Redesigning a nanobody against a bacterial DUF503 protein

A tyrosine on a beta strand was the landmark of this site, touched by three residues of the starting nanobody. It belonged to the target, a bacterial DUF503 domain-containing protein, whose binding surface mixed strands and loops.

Target sequence: MIIGVCTIDLYLAESGSLKSKRQILRAIKDRIQSDFNVSVSEIDHHDLWQRATLGVAIVSTDVRFANRVLNKVVDLVGKEPRAEILQWALEIR

Starting nanobody: DVQLVESGGGLVQPGGSLRLSCAASGDISGILDMGWYRQAPGKQRELVATISGLGYTQYADSVKGRFTISRDNAKNTVYLQMNSLRPEDTAVYYCNALKRLARHQAGYYWGQGTLVTVSS

This is the structural model for those sequences.
Amino acid sequence: MIIGVCTIDLYLAESGSLKSKRQILRAIKDRIQSDFNVSVSEIDHHDLWQRATLGVAIVSTDVRFANRVLNKVVDLVGKEPRAEILQWALEIR
Amino acid sequence: DVQLVESGGGLVQPGGSLRLSCAASGDISGILDMGWYRQAPGKQRELVATISGLGYTQYADSVKGRFTISRDNAKNTVYLQMNSLRPEDTAVYYCNALKRLARHQAGYYWGQGTLVTVSS
């Protein structure tokens, strides 16, 4: 059993309130979960309206598959016009 | 690289006011937001206020209503107006900028800090 973990740091330039941040993150998380069988949650910067860190996890027996899925998640997030990826990291455990 | 130079710190009595300035120079393209942080002796550096390129602001709860962050885009300068100062506001104040370096890569830049002392 392996666990793929991806962290994605986001900047939300147009988010002027906690409400607007939640709406943007909800849309991103729903899109991820619609396209991929992964767990996704906000794991940092909860107090900041224009920052968020998403954590994404996948359980697999195939390292190449886990890597492929997590890279596709990053690509999907990169297409969201209301968010900019500041940094991301991928780790297989 | 970006250079950030703070000014405006000093000694002030409780209830007083100070205005800090942070001038940005060098390669300022790609700056996403700027802000002020502070660090008191023996404590961790904490956020005071941020201002985005679109003008959205956010403040730490401890300074809301007393501090105002603003920006002069023509001068590439960010200000922190500090009113109703308390001894708890005593700290070194650091200017910060978040800058896009490349696709999916960003970095933080910091000034050297300016000391604010609130004491009788």

Every structure and binding effect described here was computed, and none was measured. Numbering runs sequentially along each chain and follows no antibody scheme. Each mutant carried one replacement in the nanobody and was compared with the baseline, the best design up to that point.

1. The first replacement was H to I at position 104, in CDR3, where histidine rested against the target's I85 and W88. The predicted result was a large loss of binding. Isoleucine touched target Q87 instead, suggesting that the flat ring had suited the original neighbours better.

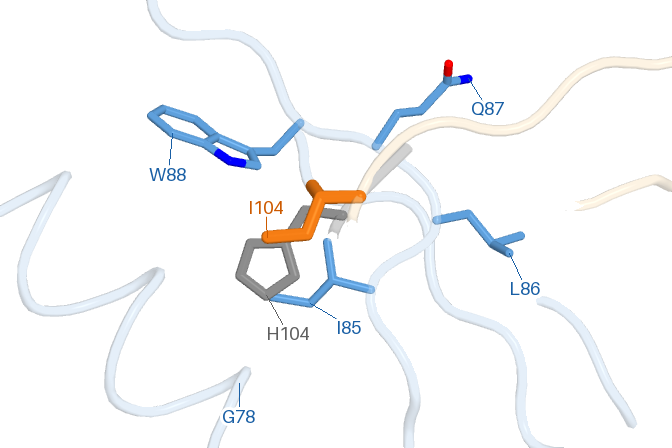
H to I at position 104 near target I85, Q87 and W88, with the old side chain gray, the new one orange and target residues blue. Each close-up shows one of several predicted models, with close polar atoms joined by dashes; the text goes by what most predictions agree on, which may be fewer bonds.

2. L to T at position 32 changed a CDR1 leucine that touched target Y11 and E84 and hydrogen-bonded to Y11 through its backbone. For this mutant, predicted affinity fell sharply. No reliable pose emerged, perhaps because the smaller, polar threonine covered the tyrosine poorly.

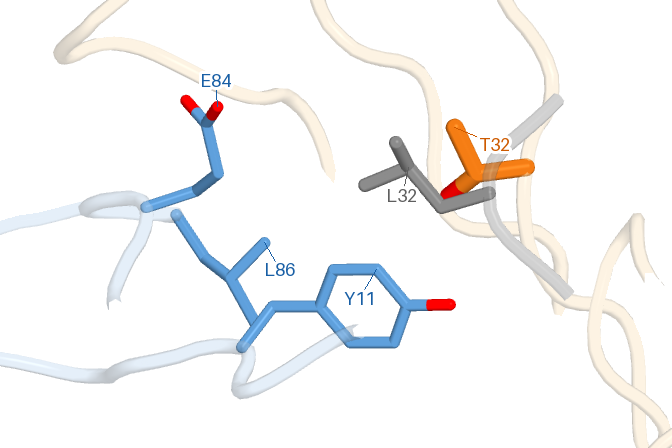
L to T at position 32, with target Y11, E84 and L86.

3. Q to I at position 105 altered a CDR3 residue whose backbone hydrogen-bonded to that of target L86. The modelled nanobody was about as tight a partner as before. The bond survived, probably because it depended little on the side chain. The baseline kept glutamine.

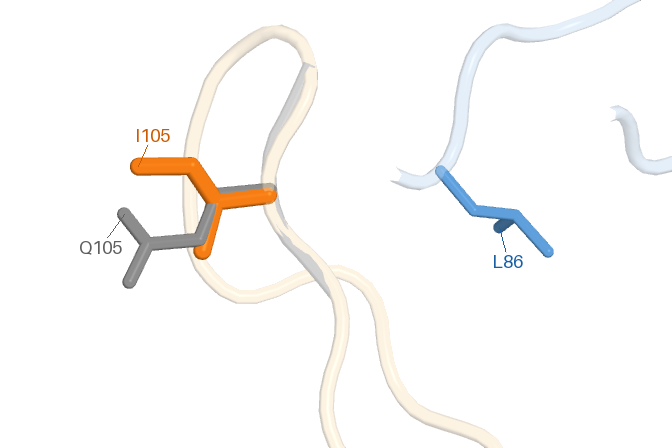
Q to I at position 105, with target L86.

4. R to N at position 100 replaced a CDR3 arginine that lay against target E84 and formed a salt bridge with it. Here the change greatly lowered predicted binding. The complex could not be modelled confidently, but short, neutral asparagine presumably could not stand in for the charge pair.

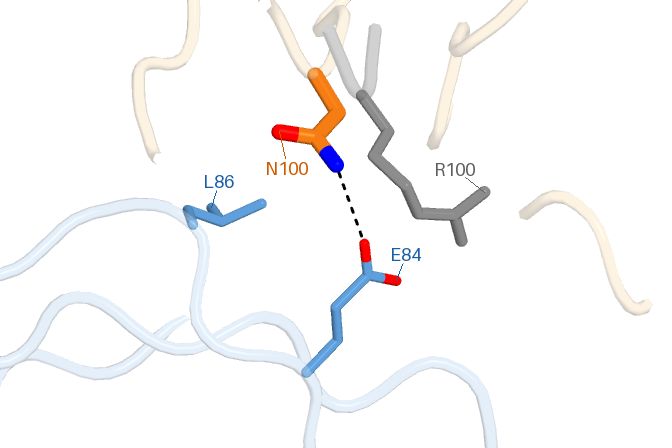
R to N at position 100, with target E84 and L86.

5. A to W at position 106 changed a CDR3 alanine that touched target L86 and shared a backbone hydrogen bond with it. The computed effect on binding was a large reduction. The pose became uncertain, possibly because tryptophan was too bulky where the two backbones met.

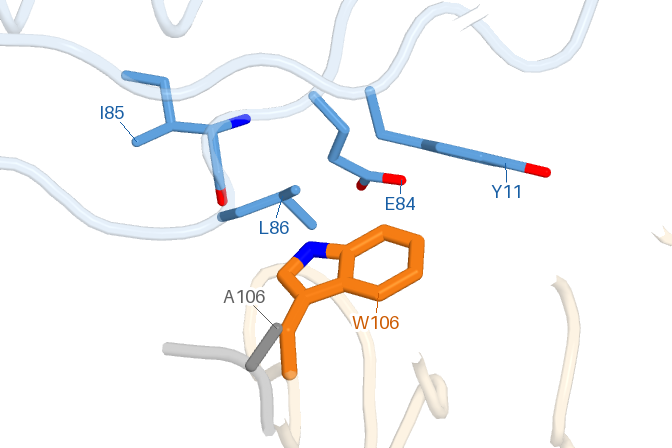
A to W at position 106, with target Y11, E84, I85 and L86.

6. R to P at position 100 returned to the arginine paired with target E84. With proline in place, predicted binding fell steeply. No dependable pose was found. Proline lacks the charge and restricts the backbone, and either could have hurt.

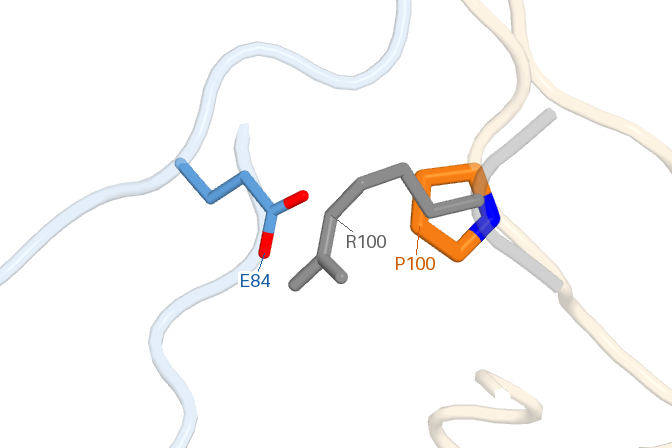
R to P at position 100, with target E84.

7. S to H at position 52 changed a CDR2 serine that only grazed target Y11, A13 and Q50. The prediction was a heavy loss of binding. The nanobody's placement was unclear, though the larger ring may have crowded a narrow space.

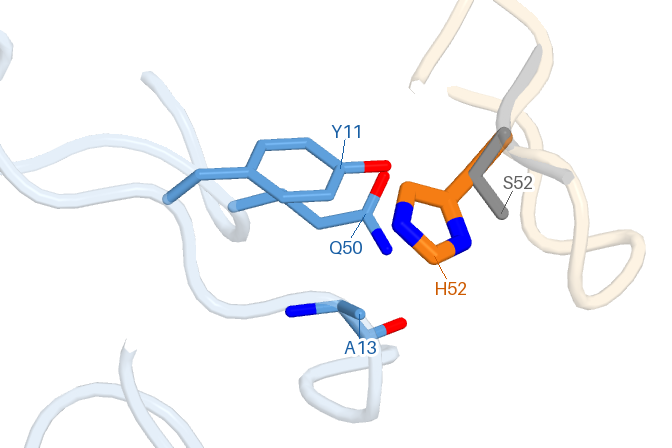
S to H at position 52, laid onto the earlier design's pose, with target Y11, A13 and Q50.

8. D to L at position 33 replaced a CDR1 aspartate lying against target Y11. For this mutant, predicted affinity rose, and it became the baseline. Leucine touched target R51. Elsewhere, nanobody L47 met target L48, nanobody L98 reached R51, and nanobody H104 hydrogen-bonded to target W88, while nanobody L32 and L54 lost touch with target E84 and E14, respectively. Removing a partly buried charge may have helped the interface settle.

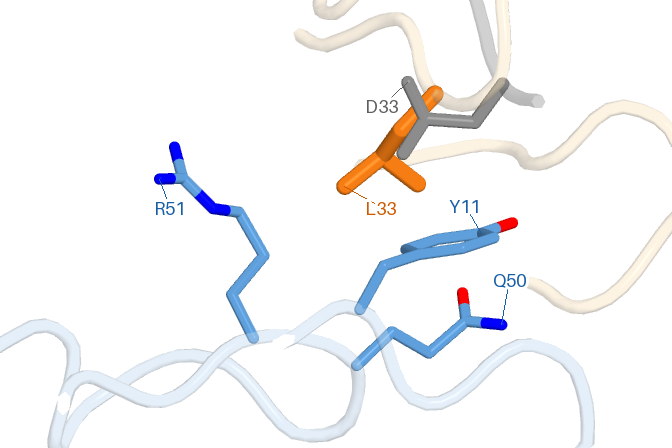
D to L at position 33, with target Y11, Q50 and R51.

9. L to F at position 32 changed the leucine that still touched target Y11 and bonded to it through the backbone. The nanobody was predicted to become a far looser partner. No trustworthy pose emerged, hinting that a larger, rigid ring did not fit despite being hydrophobic.

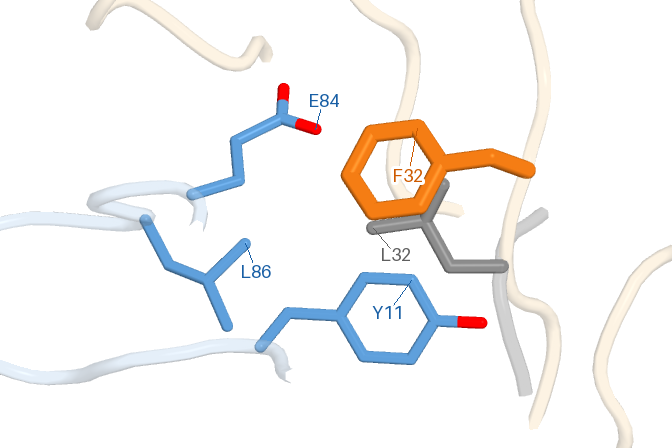
L to F at position 32, with target Y11, E84 and L86.

10. L to P at position 32 altered the same contact with target Y11. Here the replacement lowered computed binding. Proline kept both the contact and the backbone bond, while nanobody L33 gained target Y11 and nanobody L98 lost target R51. The constrained loop may have shifted its neighbours.

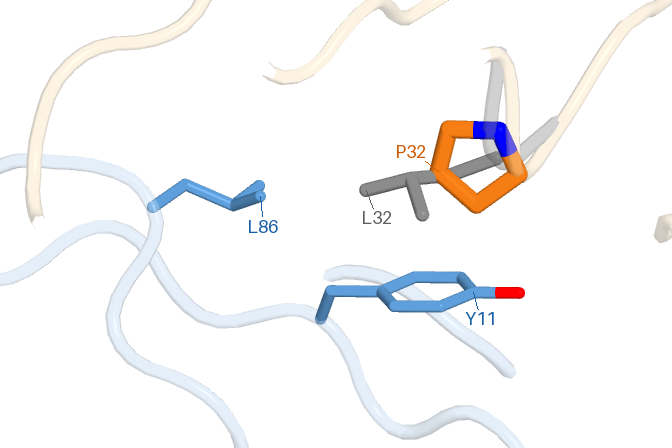
L to P at position 32, with target Y11 and L86.

11. Y to L at position 56 replaced a CDR2 tyrosine resting on the target's loop residues E14 and G16. The predicted effect was an improvement, and this mutant became the baseline, keeping L33. The new leucine held E14 and traded G16 for target Q50, perhaps fitting better between the two target loops.

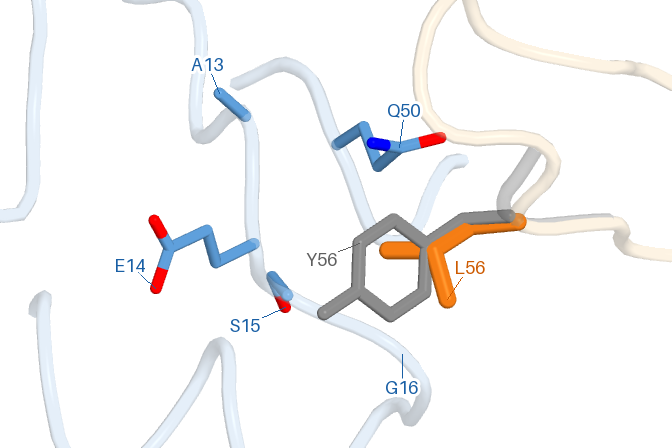
Y to L at position 56, with target E14, G16 and Q50.

12. L to A at position 32 shortened the side chain lying against target Y11. With alanine in place, predicted binding fell. The contact and backbone bond both persisted, so the contacts alone did not explain the loss. A methyl group may simply have buried less surface.

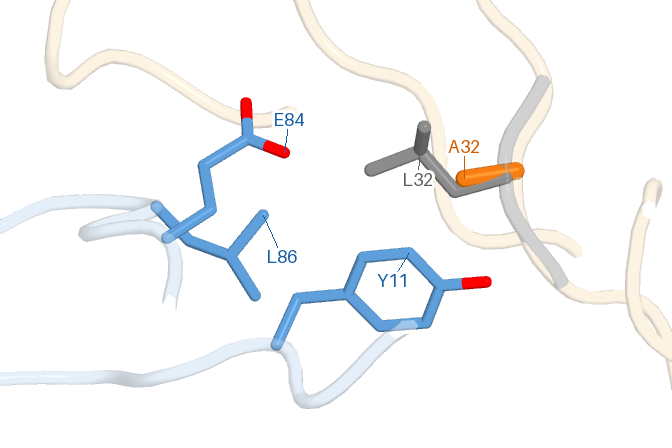
L to A at position 32, with target Y11, E84 and L86.

13. L to H at position 56 changed the leucine between target E14 and Q50. The computed verdict was a loss of binding. Histidine only brushed those residues and target A13 and G16. Like tyrosine, its polar ring seemed a poorer match for this gap than leucine's branched hydrocarbon.

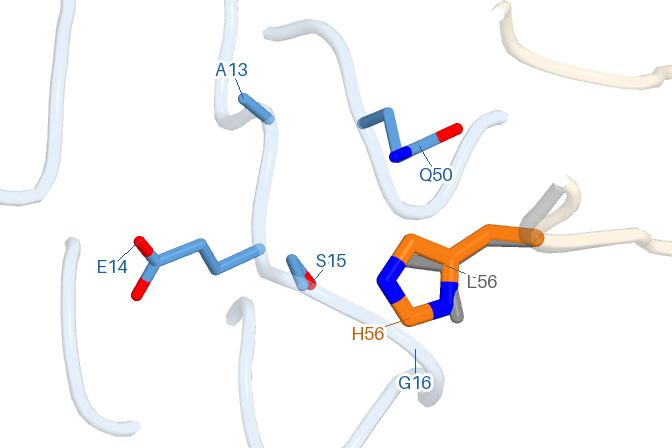
L to H at position 56, with target A13, E14, G16 and Q50.

14. Y to D at position 108 replaced a CDR3 tyrosine that hydrogen-bonded to target R51 and leaned on both R51 and Q87. For this mutant, predicted affinity rose, and D108 joined L33 and L56 in the baseline. Aspartate formed a salt bridge with R51. Nanobody L47 gained a contact with target D47, while nanobody L33 lost its contact with R51. The charge pair probably outweighed the lost packing.

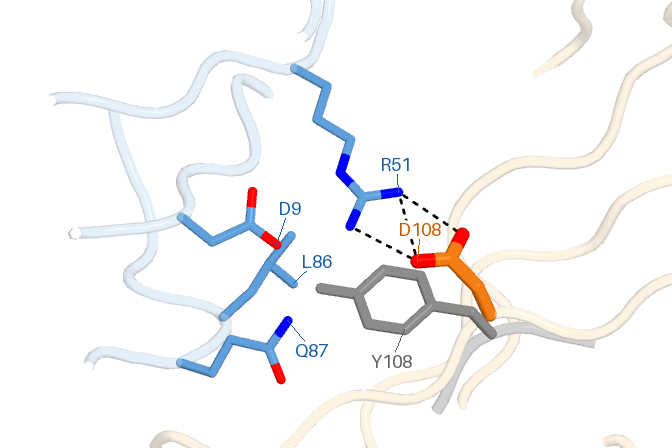
Y to D at position 108, with target D9, R51, L86 and Q87.

15. R to G at position 100 changed the arginine salt-bridged to target E84. The result was expected to be a much looser partner. Glycine made no lasting contact. The hydrogen bonds from nanobody H104 and A106 to target W88 and L86 also vanished, as did nanobody Q58's contact with target L48. Lost charge and added flexibility may together have unsettled CDR3.

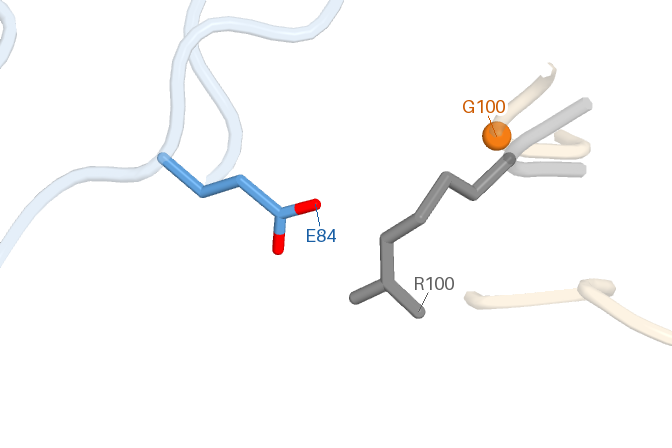
R to G at position 100, with target E84.

16. Q to W at position 58 replaced a CDR2 glutamine that hydrogen-bonded to the target backbone at D47 and W49 and touched L48 and W49. Here the change sharply lowered predicted binding. Tryptophan kept all but the W49 bond. Elsewhere, contacts with target E14 and G16 appeared, while others with D47, R51 and W88 were lost. Glutamine's amide can both donate and accept hydrogen bonds, which likely suited this loop better than a bulky ring that only donates.

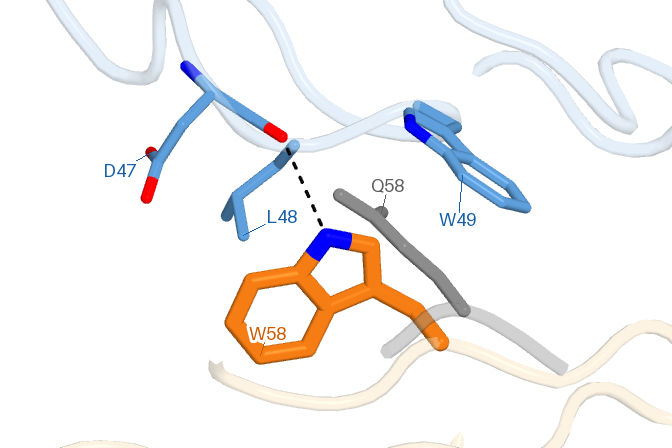
Q to W at position 58, with target D47, L48 and W49.

17. S to K at position 52 changed the serine that lightly skimmed target Y11 and Q50. With lysine in place, predicted binding fell a long way. Lysine reached target A13, but nanobody L54, L56 and Q58 lost target A13, Q50 and L48, respectively. As with histidine, the added bulk seemed to come at the expense of CDR2's fit.

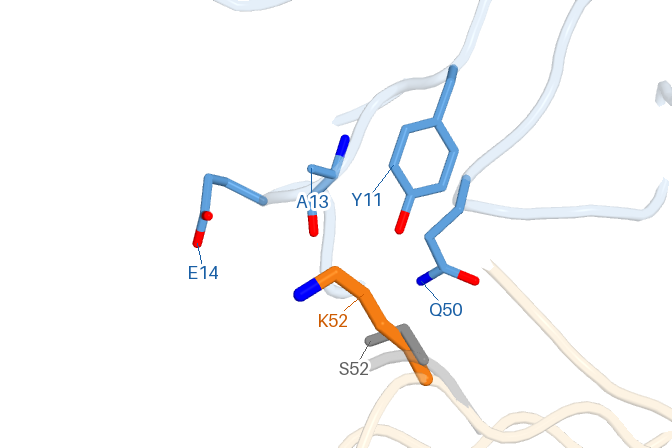
S to K at position 52, with target Y11, A13, E14 and Q50.

The best design was mutant 14, which combined D to L at position 33, Y to L at position 56 and Y to D at position 108. Its predicted binding was far better than the starting nanobody's, and its interface was modelled with confidence.

Final nanobody: DVQLVESGGGLVQPGGSLRLSCAASGDISGILLMGWYRQAPGKQRELVATISGLGLTQYADSVKGRFTISRDNAKNTVYLQMNSLRPEDTAVYYCNALKRLARHQAGDYWGQGTLVTVSS

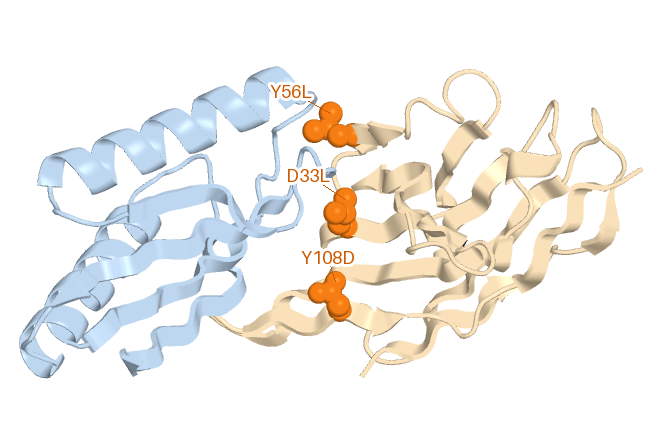
The whole final complex, with the target pale blue, the nanobody pale orange and side chains that differ from the start as orange spheres.

Along the target's strands, the predictions favored two charge pairs: nanobody R100 with target E84, and nanobody D108 with target R51. Nanobody positions 105 and 106 bonded to the backbone of target L86, with 105 tolerating isoleucine, while histidine at 104 suited target W88. Against target Y11, leucine at position 32 beat every alternative tried. Leucine was also preferred to aspartate at 33, although its direct contact did not persist in the final design.

Along the target's loops, the predictions favored leucine at nanobody position 56 and glutamine at 58, with nanobody L47 and L54 adding packing. They argued against bulky side chains at 52, 58 and 106, and against giving up the arginine at 100.